# Editing a nanobody against a Dabb family protein

A helix glutamate stands out on this target, a Dabb family protein from an unclassified Aureispira: three side chains of the starting nanobody (VHH) hydrogen-bond to it. Every structure and binding outcome here comes from computation, and nothing is measured.

Target sequence, possibly a single domain: MGCKLEKMLRHIVLFKIFDPEHNIPKAMAFFYTLPEIEEVQHFSLQQDQDSILLYTEFESKAALKIYLEHDIHTEVKRNTERLIEEKKIFDF

Starting nanobody: QVQLVESGGGSVQAGGSLRLSCAASGSISNIVFMGWFRQAPGKEREGVAALNRYSGSTYYADSVKGRFTVSLDNAKNTVYLQMNSLKPEDTALYYCAAGSGGGRRALRPSRYDYWGQGTQVTVSA

The predicted pose of the binder on its target:
């Protein structure tokens, strides 16, 4: 089987976090459950002093939709939304 | 750069136990899943057990459920495989792996980016 170049859909979210010393660890703990969602093909988190960068890849827009509607994603959102001051989403 | 070093393999009689260790080093902060895989002669590499380092969720192949336990020592960045009630069919080269994983796909080799060199487990009748 030969090597294939597949274009993955990248879903990237930059979060600015309220009270980052206390809340970044809390948010990161929830975010680390996201790669349990089968549709997530690649996953990484980076942080700095007040921000978290969430990088995900998906096979398609349909896979991304399943991820966004997944019970795990909903639970993460419910538990982290009040910790987030601002978010910016980049899909490409 | 992630390095994985397995240890603890050996020979044992059927019904015996072994504990495998895999020490992880390097840039491990973004490694979410660690797992154990095995390959017997003439067979494809198969997933045995895996865990999410952060949530603690574990995953097992049906053939090892109730006999094998995967666990993690976060302080040492070391994952273990406790293997009880060993059978001759468990004879294989056992590999530690690290990567993204995901749900039922946590036991699929394609989800793992880093691999150890393997440790041999031989179970005699």
């Amino acid at each position: 089987m030969g090597c294939k170049l597949e274009k993955m859909l990248r879903h990237i979210v930059l979060f600015k976090i309220f009270d980052p010393e206390h809340n970044i660890p809390k948010a990161m703990a929830f975010f680390y459950t996201l790669p349990e969602i089968e549709e997530v093909q690649h996953f990484s988190l980076q942080q700095d002093q007040d921000s978290i960068l969430l990088y995900t890849e998906f096979e398609s827009k349909a896979a991304l939709k399943i991820y966004l509607e997944h019970d795990i994603h909903t639970e993460v959102k419910r538990n982290t939304e009040r910790l987030i001051e601002e978010k910016k989403i980049f899909d490409f | 750069q992630v390095q994985l070093v397995e240890s603890g393999g050996g020979s044992v009689q059927a019904g015996g136990s072994l504990r495998l260790s895999c020490a992880a080093s390097g840039s491990i902060s973004n490694i979410v899943f660690m797992g154990w895989f095995r390959q017997a002669p003439g067979k494809e590499r198969e997933g045995v057990a895996a865990l999410n380092r952060y949530s603690g969720s574990t995953y097992y192949a049906d053939s090892v459920k109730g006999r094998f336990t995967v666990s993690l020592d976060n302080a040492k960045n070391t994952v273990y495989l406790q293997m009880n009630s060993l059978k001759p069919e468990d004879t294989a080269l056992y590999y530690c792996a690290a990567g993204s994983g995901g749900g039922r796909r946590a036991l699929r080799p394609s989800r793992y980016d880093y691999w150890g060199q393997g440790t041999q487990v031989t179970v005699s009748a």

That glutamate is Glu36, with numbering sequential along each chain rather than by an antibody scheme. Each step edits the nanobody and is compared with the reference, the best design so far.

## N52I

Asn52 in CDR2 hydrogen-bonds to target Glu36 and the backbone of target Tyr32. Isoleucine here is expected to hurt. No reliable pose emerges, probably because a hydrocarbon side chain can make neither bond.

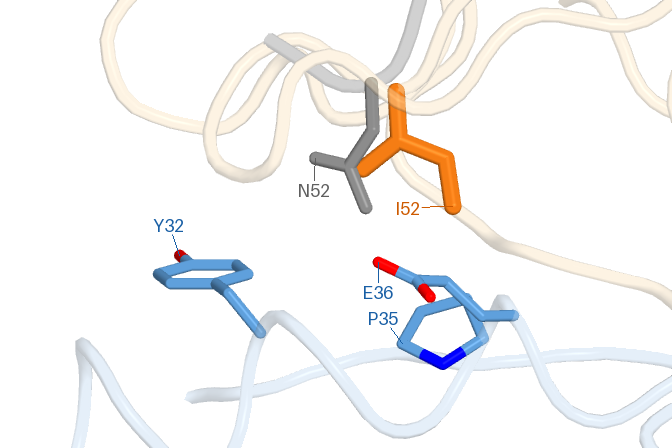
N52I near target Tyr32, Pro35 and Glu36, with the old side chain gray, the new one orange and target residues blue. Only one of the repeated predictions is pictured each time, with dashes for its possible hydrogen bonds; the text follows the consensus of the predictions, so the two can differ.

## Y54W

Tyr54 in CDR2 rests against target Tyr32. With tryptophan, computed binding goes down. The nanobody's placement becomes uncertain, suggesting that the double ring fits poorly here.

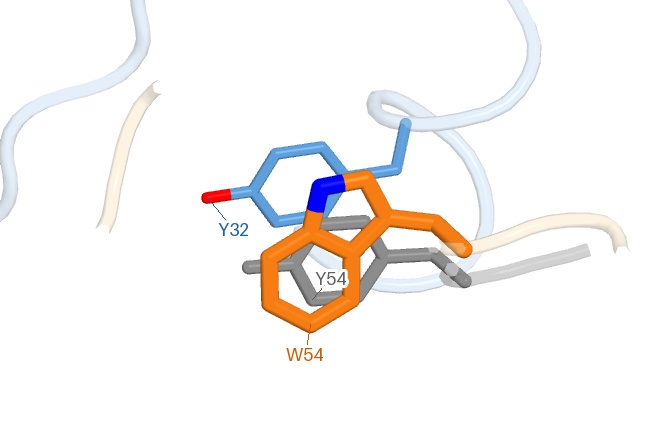
Y54W beside target Tyr32.

## S29K

Ser29 in CDR1 makes a backbone hydrogen bond to target Tyr32. The predicted effect of lysine is neutral, so the reference stays. Lys29 only grazes Tyr32, and the original bond appears dispensable.

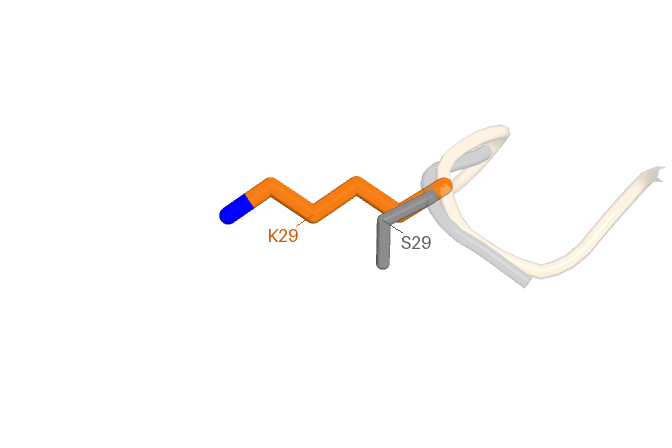
S29K, with no target residue close enough to draw.

## G102Y

Gly102 in CDR3 lightly brushes target Pro35, Glu36 and Glu38. Tyrosine is disfavored by the calculation. The model finds no dependable pose, perhaps because the loop lies too close to the target to admit a side chain.

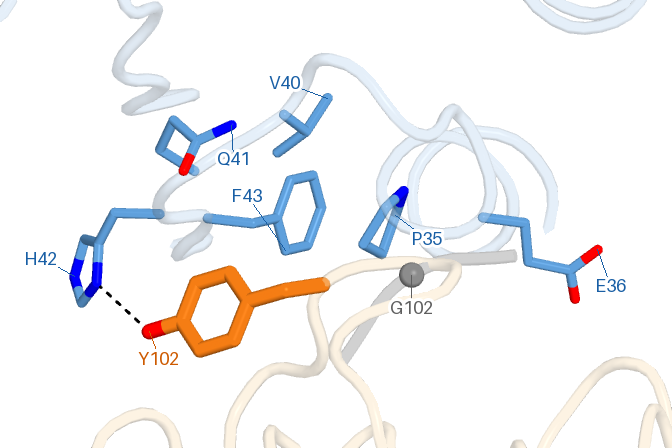
G102Y near target Pro35, Glu36 and Val40 through Phe43.

## R105S

Arg105 in CDR3 has only glancing contact with target Glu38 and Gln41. Computed binding goes up with serine, and this design becomes the reference. Ser105 merely skims Glu38, so the contacts do not explain the gain.

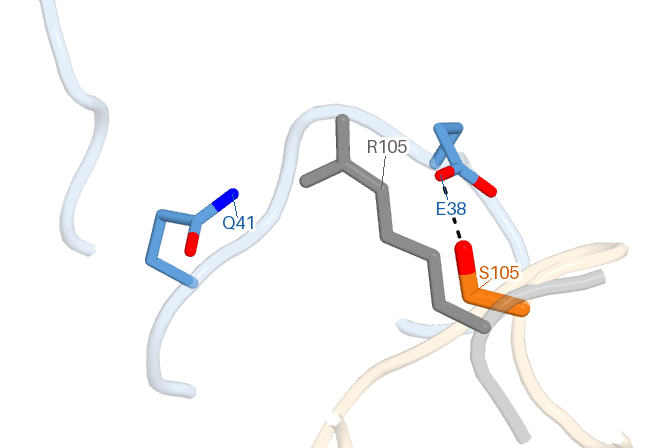
R105S near target Glu38 and Gln41.

## F33M

Phe33 in CDR1 packs against target Pro35 and Glu36. The predicted effect of methionine is strongly negative, with no trustworthy pose. Aromatic rings stack well on proline, and a flexible chain probably cannot replace that flat surface.

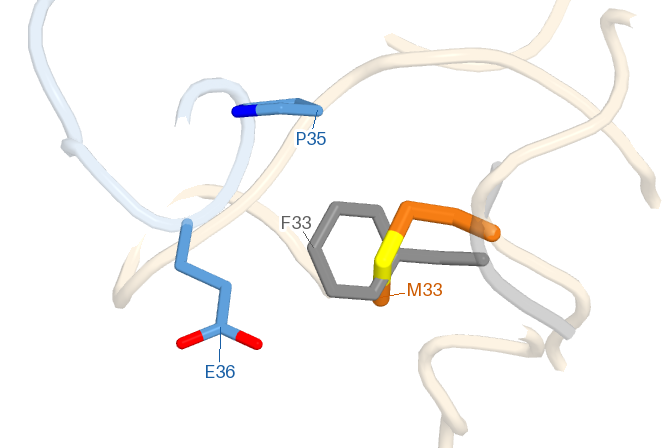
F33M beside target Pro35 and Glu36.

## G103E

Gly103 in CDR3 shares a backbone-to-backbone hydrogen bond with target Glu36. Glutamate is expected to hurt badly. The complex is no longer modelled with confidence, plausibly because the edit crowds a close approach and adds negative charge near target Glu36 and Glu38.

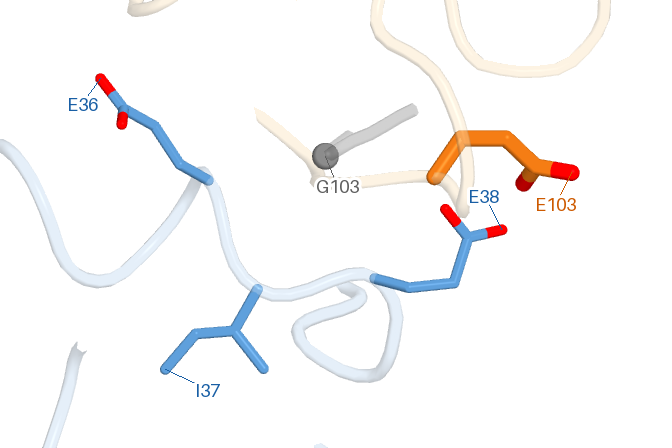
G103E laid onto the earlier design's pose, near target Glu36, Ile37 and Glu38.

## S55I

Ser55 in CDR2 hydrogen-bonds to target Glu36. The calculation favors isoleucine, which is carried forward. Ile55 packs against target Thr33 and Glu36. Covering this helix surface seems worth more than one of several hydrogen bonds to the glutamate.

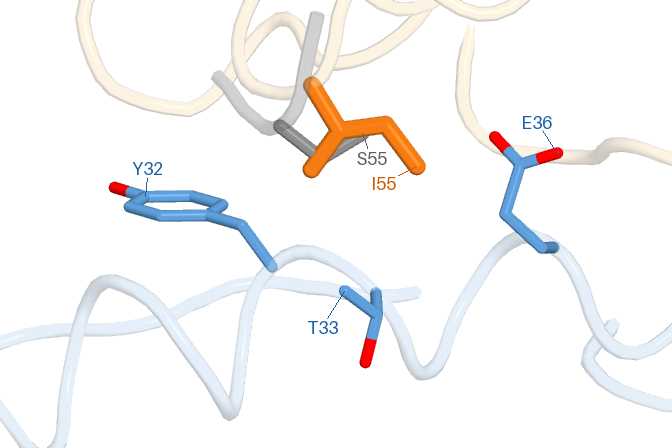
S55I near target Tyr32, Thr33 and Glu36.

## S57R

Ser57 in CDR2 also hydrogen-bonds to target Glu36. Arginine leaves computed binding about level and is not kept. It packs against Glu36 and forms a salt bridge with it, while nanobody Arg111 gains packing on target Gln41. The cost of ordering and desolvating a long charged chain may cancel these gains.

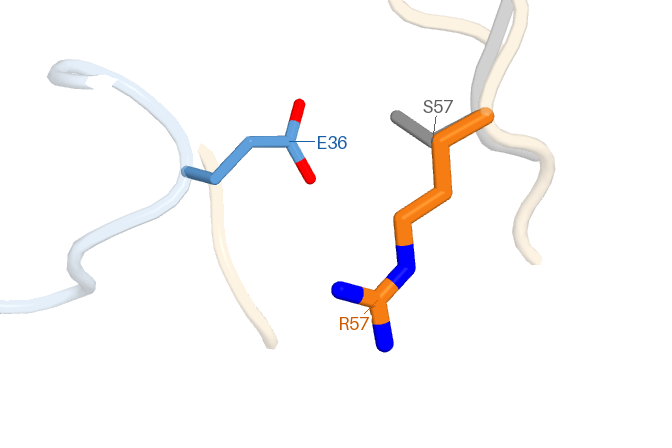
S57R beside target Glu36.

## N52Y

Asn52 in the reference bonds to target Glu36 and the backbone of target Tyr32. Tyrosine is strongly disfavored by the calculation. As with isoleucine, no reliable pose results, suggesting that this spot needs a compact polar group able to make both bonds.

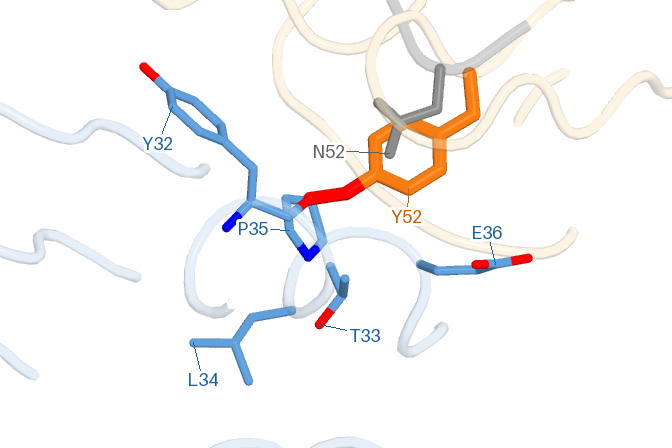
N52Y near target Tyr32 through Glu36.

## Y112A

Tyr112 in CDR3 has no lasting contact with the target. Alanine is expected to help, and the edit joins the reference. Ala112 makes no steady contact either, but nanobody Tyr59 now packs against target Glu36, and nanobody Ser100 packs against target Phe43 and hydrogen-bonds to its backbone. Removing the ring may let CDR3 settle differently.

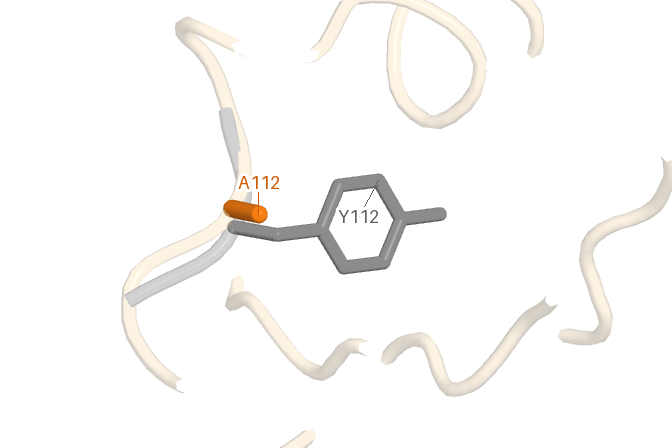
Y112A, with no target residue close enough to draw.

## Y54D

The ring of nanobody Tyr54 lies against target Tyr32. With aspartate, computed binding goes down sharply. The pose becomes uncertain, likely because a short carboxylate cannot replace aromatic packing and brings negative charge to an acidic site.

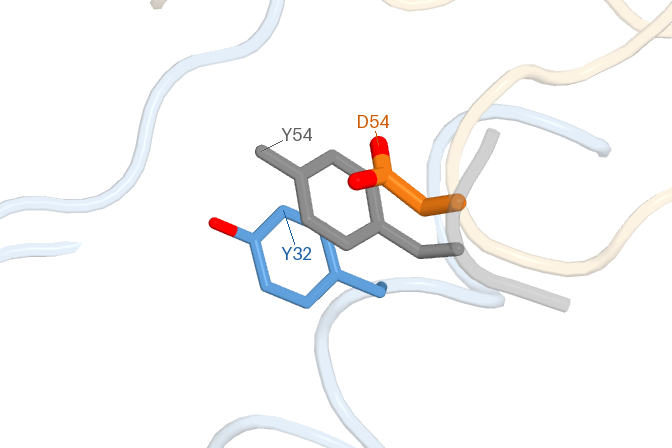
Y54D beside target Tyr32.

## S100E

Ser100 in CDR3 hydrogen-bonds to target His42 and the backbone of target Phe43, and packs against Phe43. The predicted effect of glutamate is negative. Glu100 keeps both bonds but packs against His42 instead, and nanobody Asn30 loses its hydrogen bond to the backbone of target Leu45. The longer side chain may shift the nanobody along this strand.

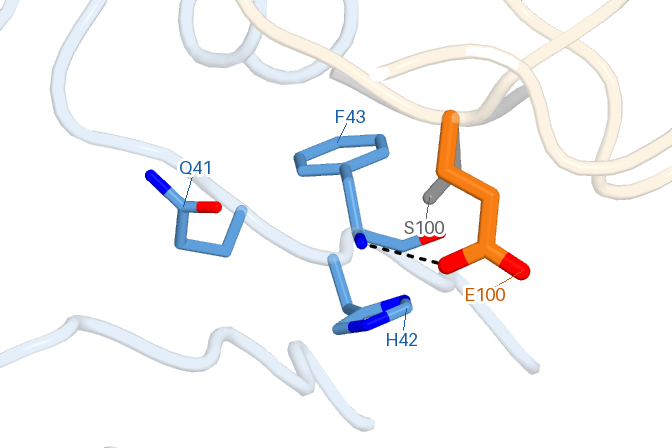
S100E near target Gln41, His42 and Phe43.

## G102N

Nanobody Gly102 now makes backbone-to-backbone hydrogen bonds with target Pro35 and Val40. Asparagine is expected to hurt greatly. Only a bond to the Val40 backbone remains. Nanobody Asn30 and Arg111 lose their bonds to the backbones of target Leu45 and Val40, respectively, and nanobody Ser100 stops packing against target Phe43. Taken with the tyrosine result, this suggests the loop needs glycine's small size or backbone freedom.

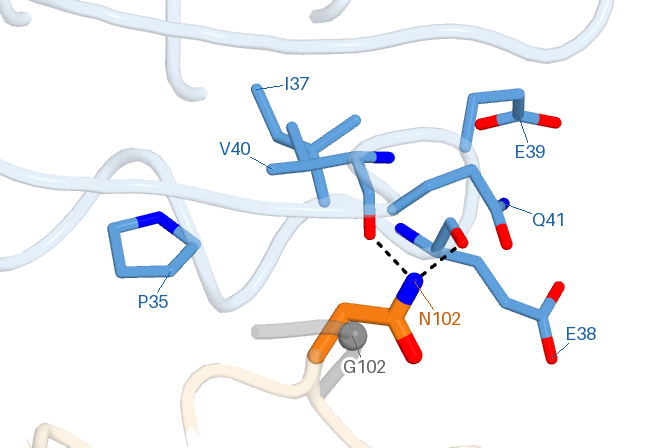
G102N near target Pro35 and Ile37 through Gln41.

## D113L

Asp113 in CDR3 just brushes target His42. Leucine is expected to make little difference, and the reference is unchanged. Its contact with His42 is equally faint, so this position probably contributes little.

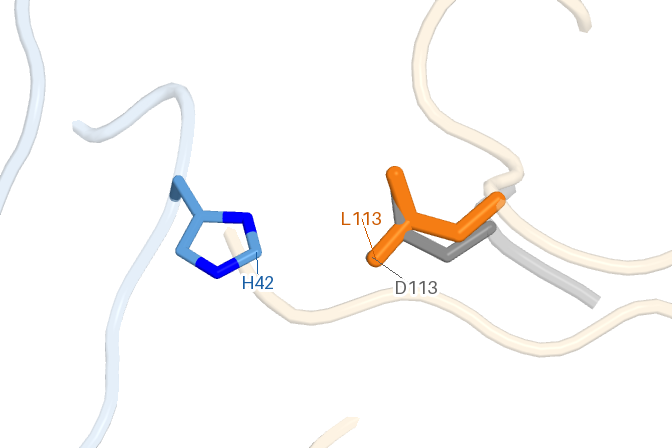
D113L near target His42.

## Y54F

Nanobody Tyr54 packs against target Tyr32. Phenylalanine is neither favored nor disfavored by the calculation, so tyrosine stays. Phe54 preserves the packing. Across the three replacements, a single six-membered ring appears to matter, while the hydroxyl is optional.

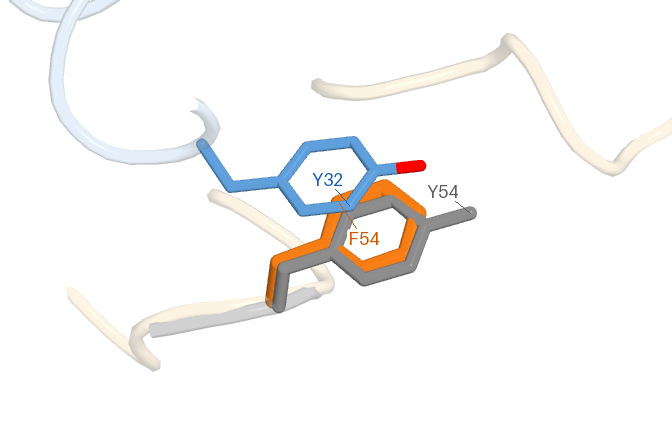
Y54F beside target Tyr32.

## S105K

Nanobody Ser105 makes only slight contact with target Glu38. The predicted effect of lysine is positive, and this design becomes the reference. Lys105 packs against Glu38, where opposite charges may help, although no salt bridge is seen. Arginine fares worse than serine here, so charge alone is not the explanation.

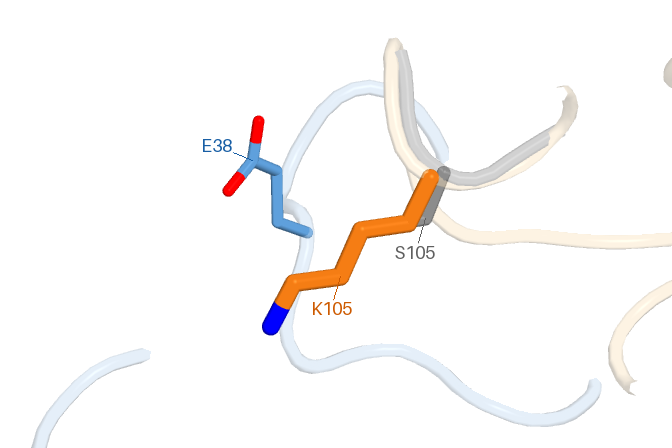
S105K beside target Glu38.

## The design with S55I, Y112A and R105K

The best design carries these three changes, with position 105 reaching lysine by way of serine. Its computed binding is far better than the starting nanobody's, and its interface is predicted with confidence.

Final nanobody: QVQLVESGGGSVQAGGSLRLSCAASGSISNIVFMGWFRQAPGKEREGVAALNRYIGSTYYADSVKGRFTVSLDNAKNTVYLQMNSLKPEDTALYYCAAGSGGGRKALRPSRADYWGQGTQVTVSA

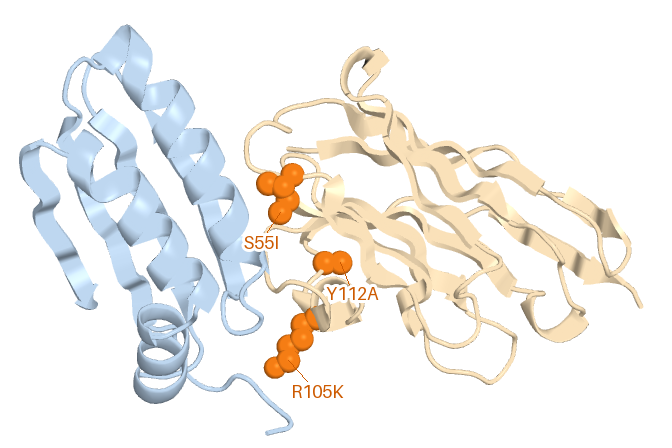
The whole final complex, with the target pale blue, the nanobody pale orange and side chains that differ from the start as orange spheres.

## What the target wants from a binder

On the target helix, the predictions favor aromatic packing: nanobody Phe33 against Pro35 and Glu36, and tyrosine or phenylalanine at nanobody position 54 against Tyr32. Nanobody Asn52 ties target Glu36 to the Tyr32 backbone, while nanobody Ser57 and Tyr59 add further bonds to that glutamate. Position 55 is predicted to do better with hydrophobic isoleucine, covering target Tyr32, Thr33 and Glu36.

Along the target's loop and strand, the predictions favor a slim CDR3, with glycines at 102 and 103 bonding backbone to backbone and a small serine at 100 against target Phe43. Nanobody Lys105 meets target Glu38, and alanine is preferred to tyrosine at 112. Nanobody Asn30, Val32 and Arg111 also contact the target, but are not varied.

The calculations argue against adding side chains at the two glycines, replacing Asn52 with hydrophobic or bulky residues, losing the ring at 33, or enlarging or removing the one at 54. Acidic residues at nanobody positions 54, 100 and 103 are all expected to hurt, and a salt bridge from position 57 to target Glu36 brings no predicted gain.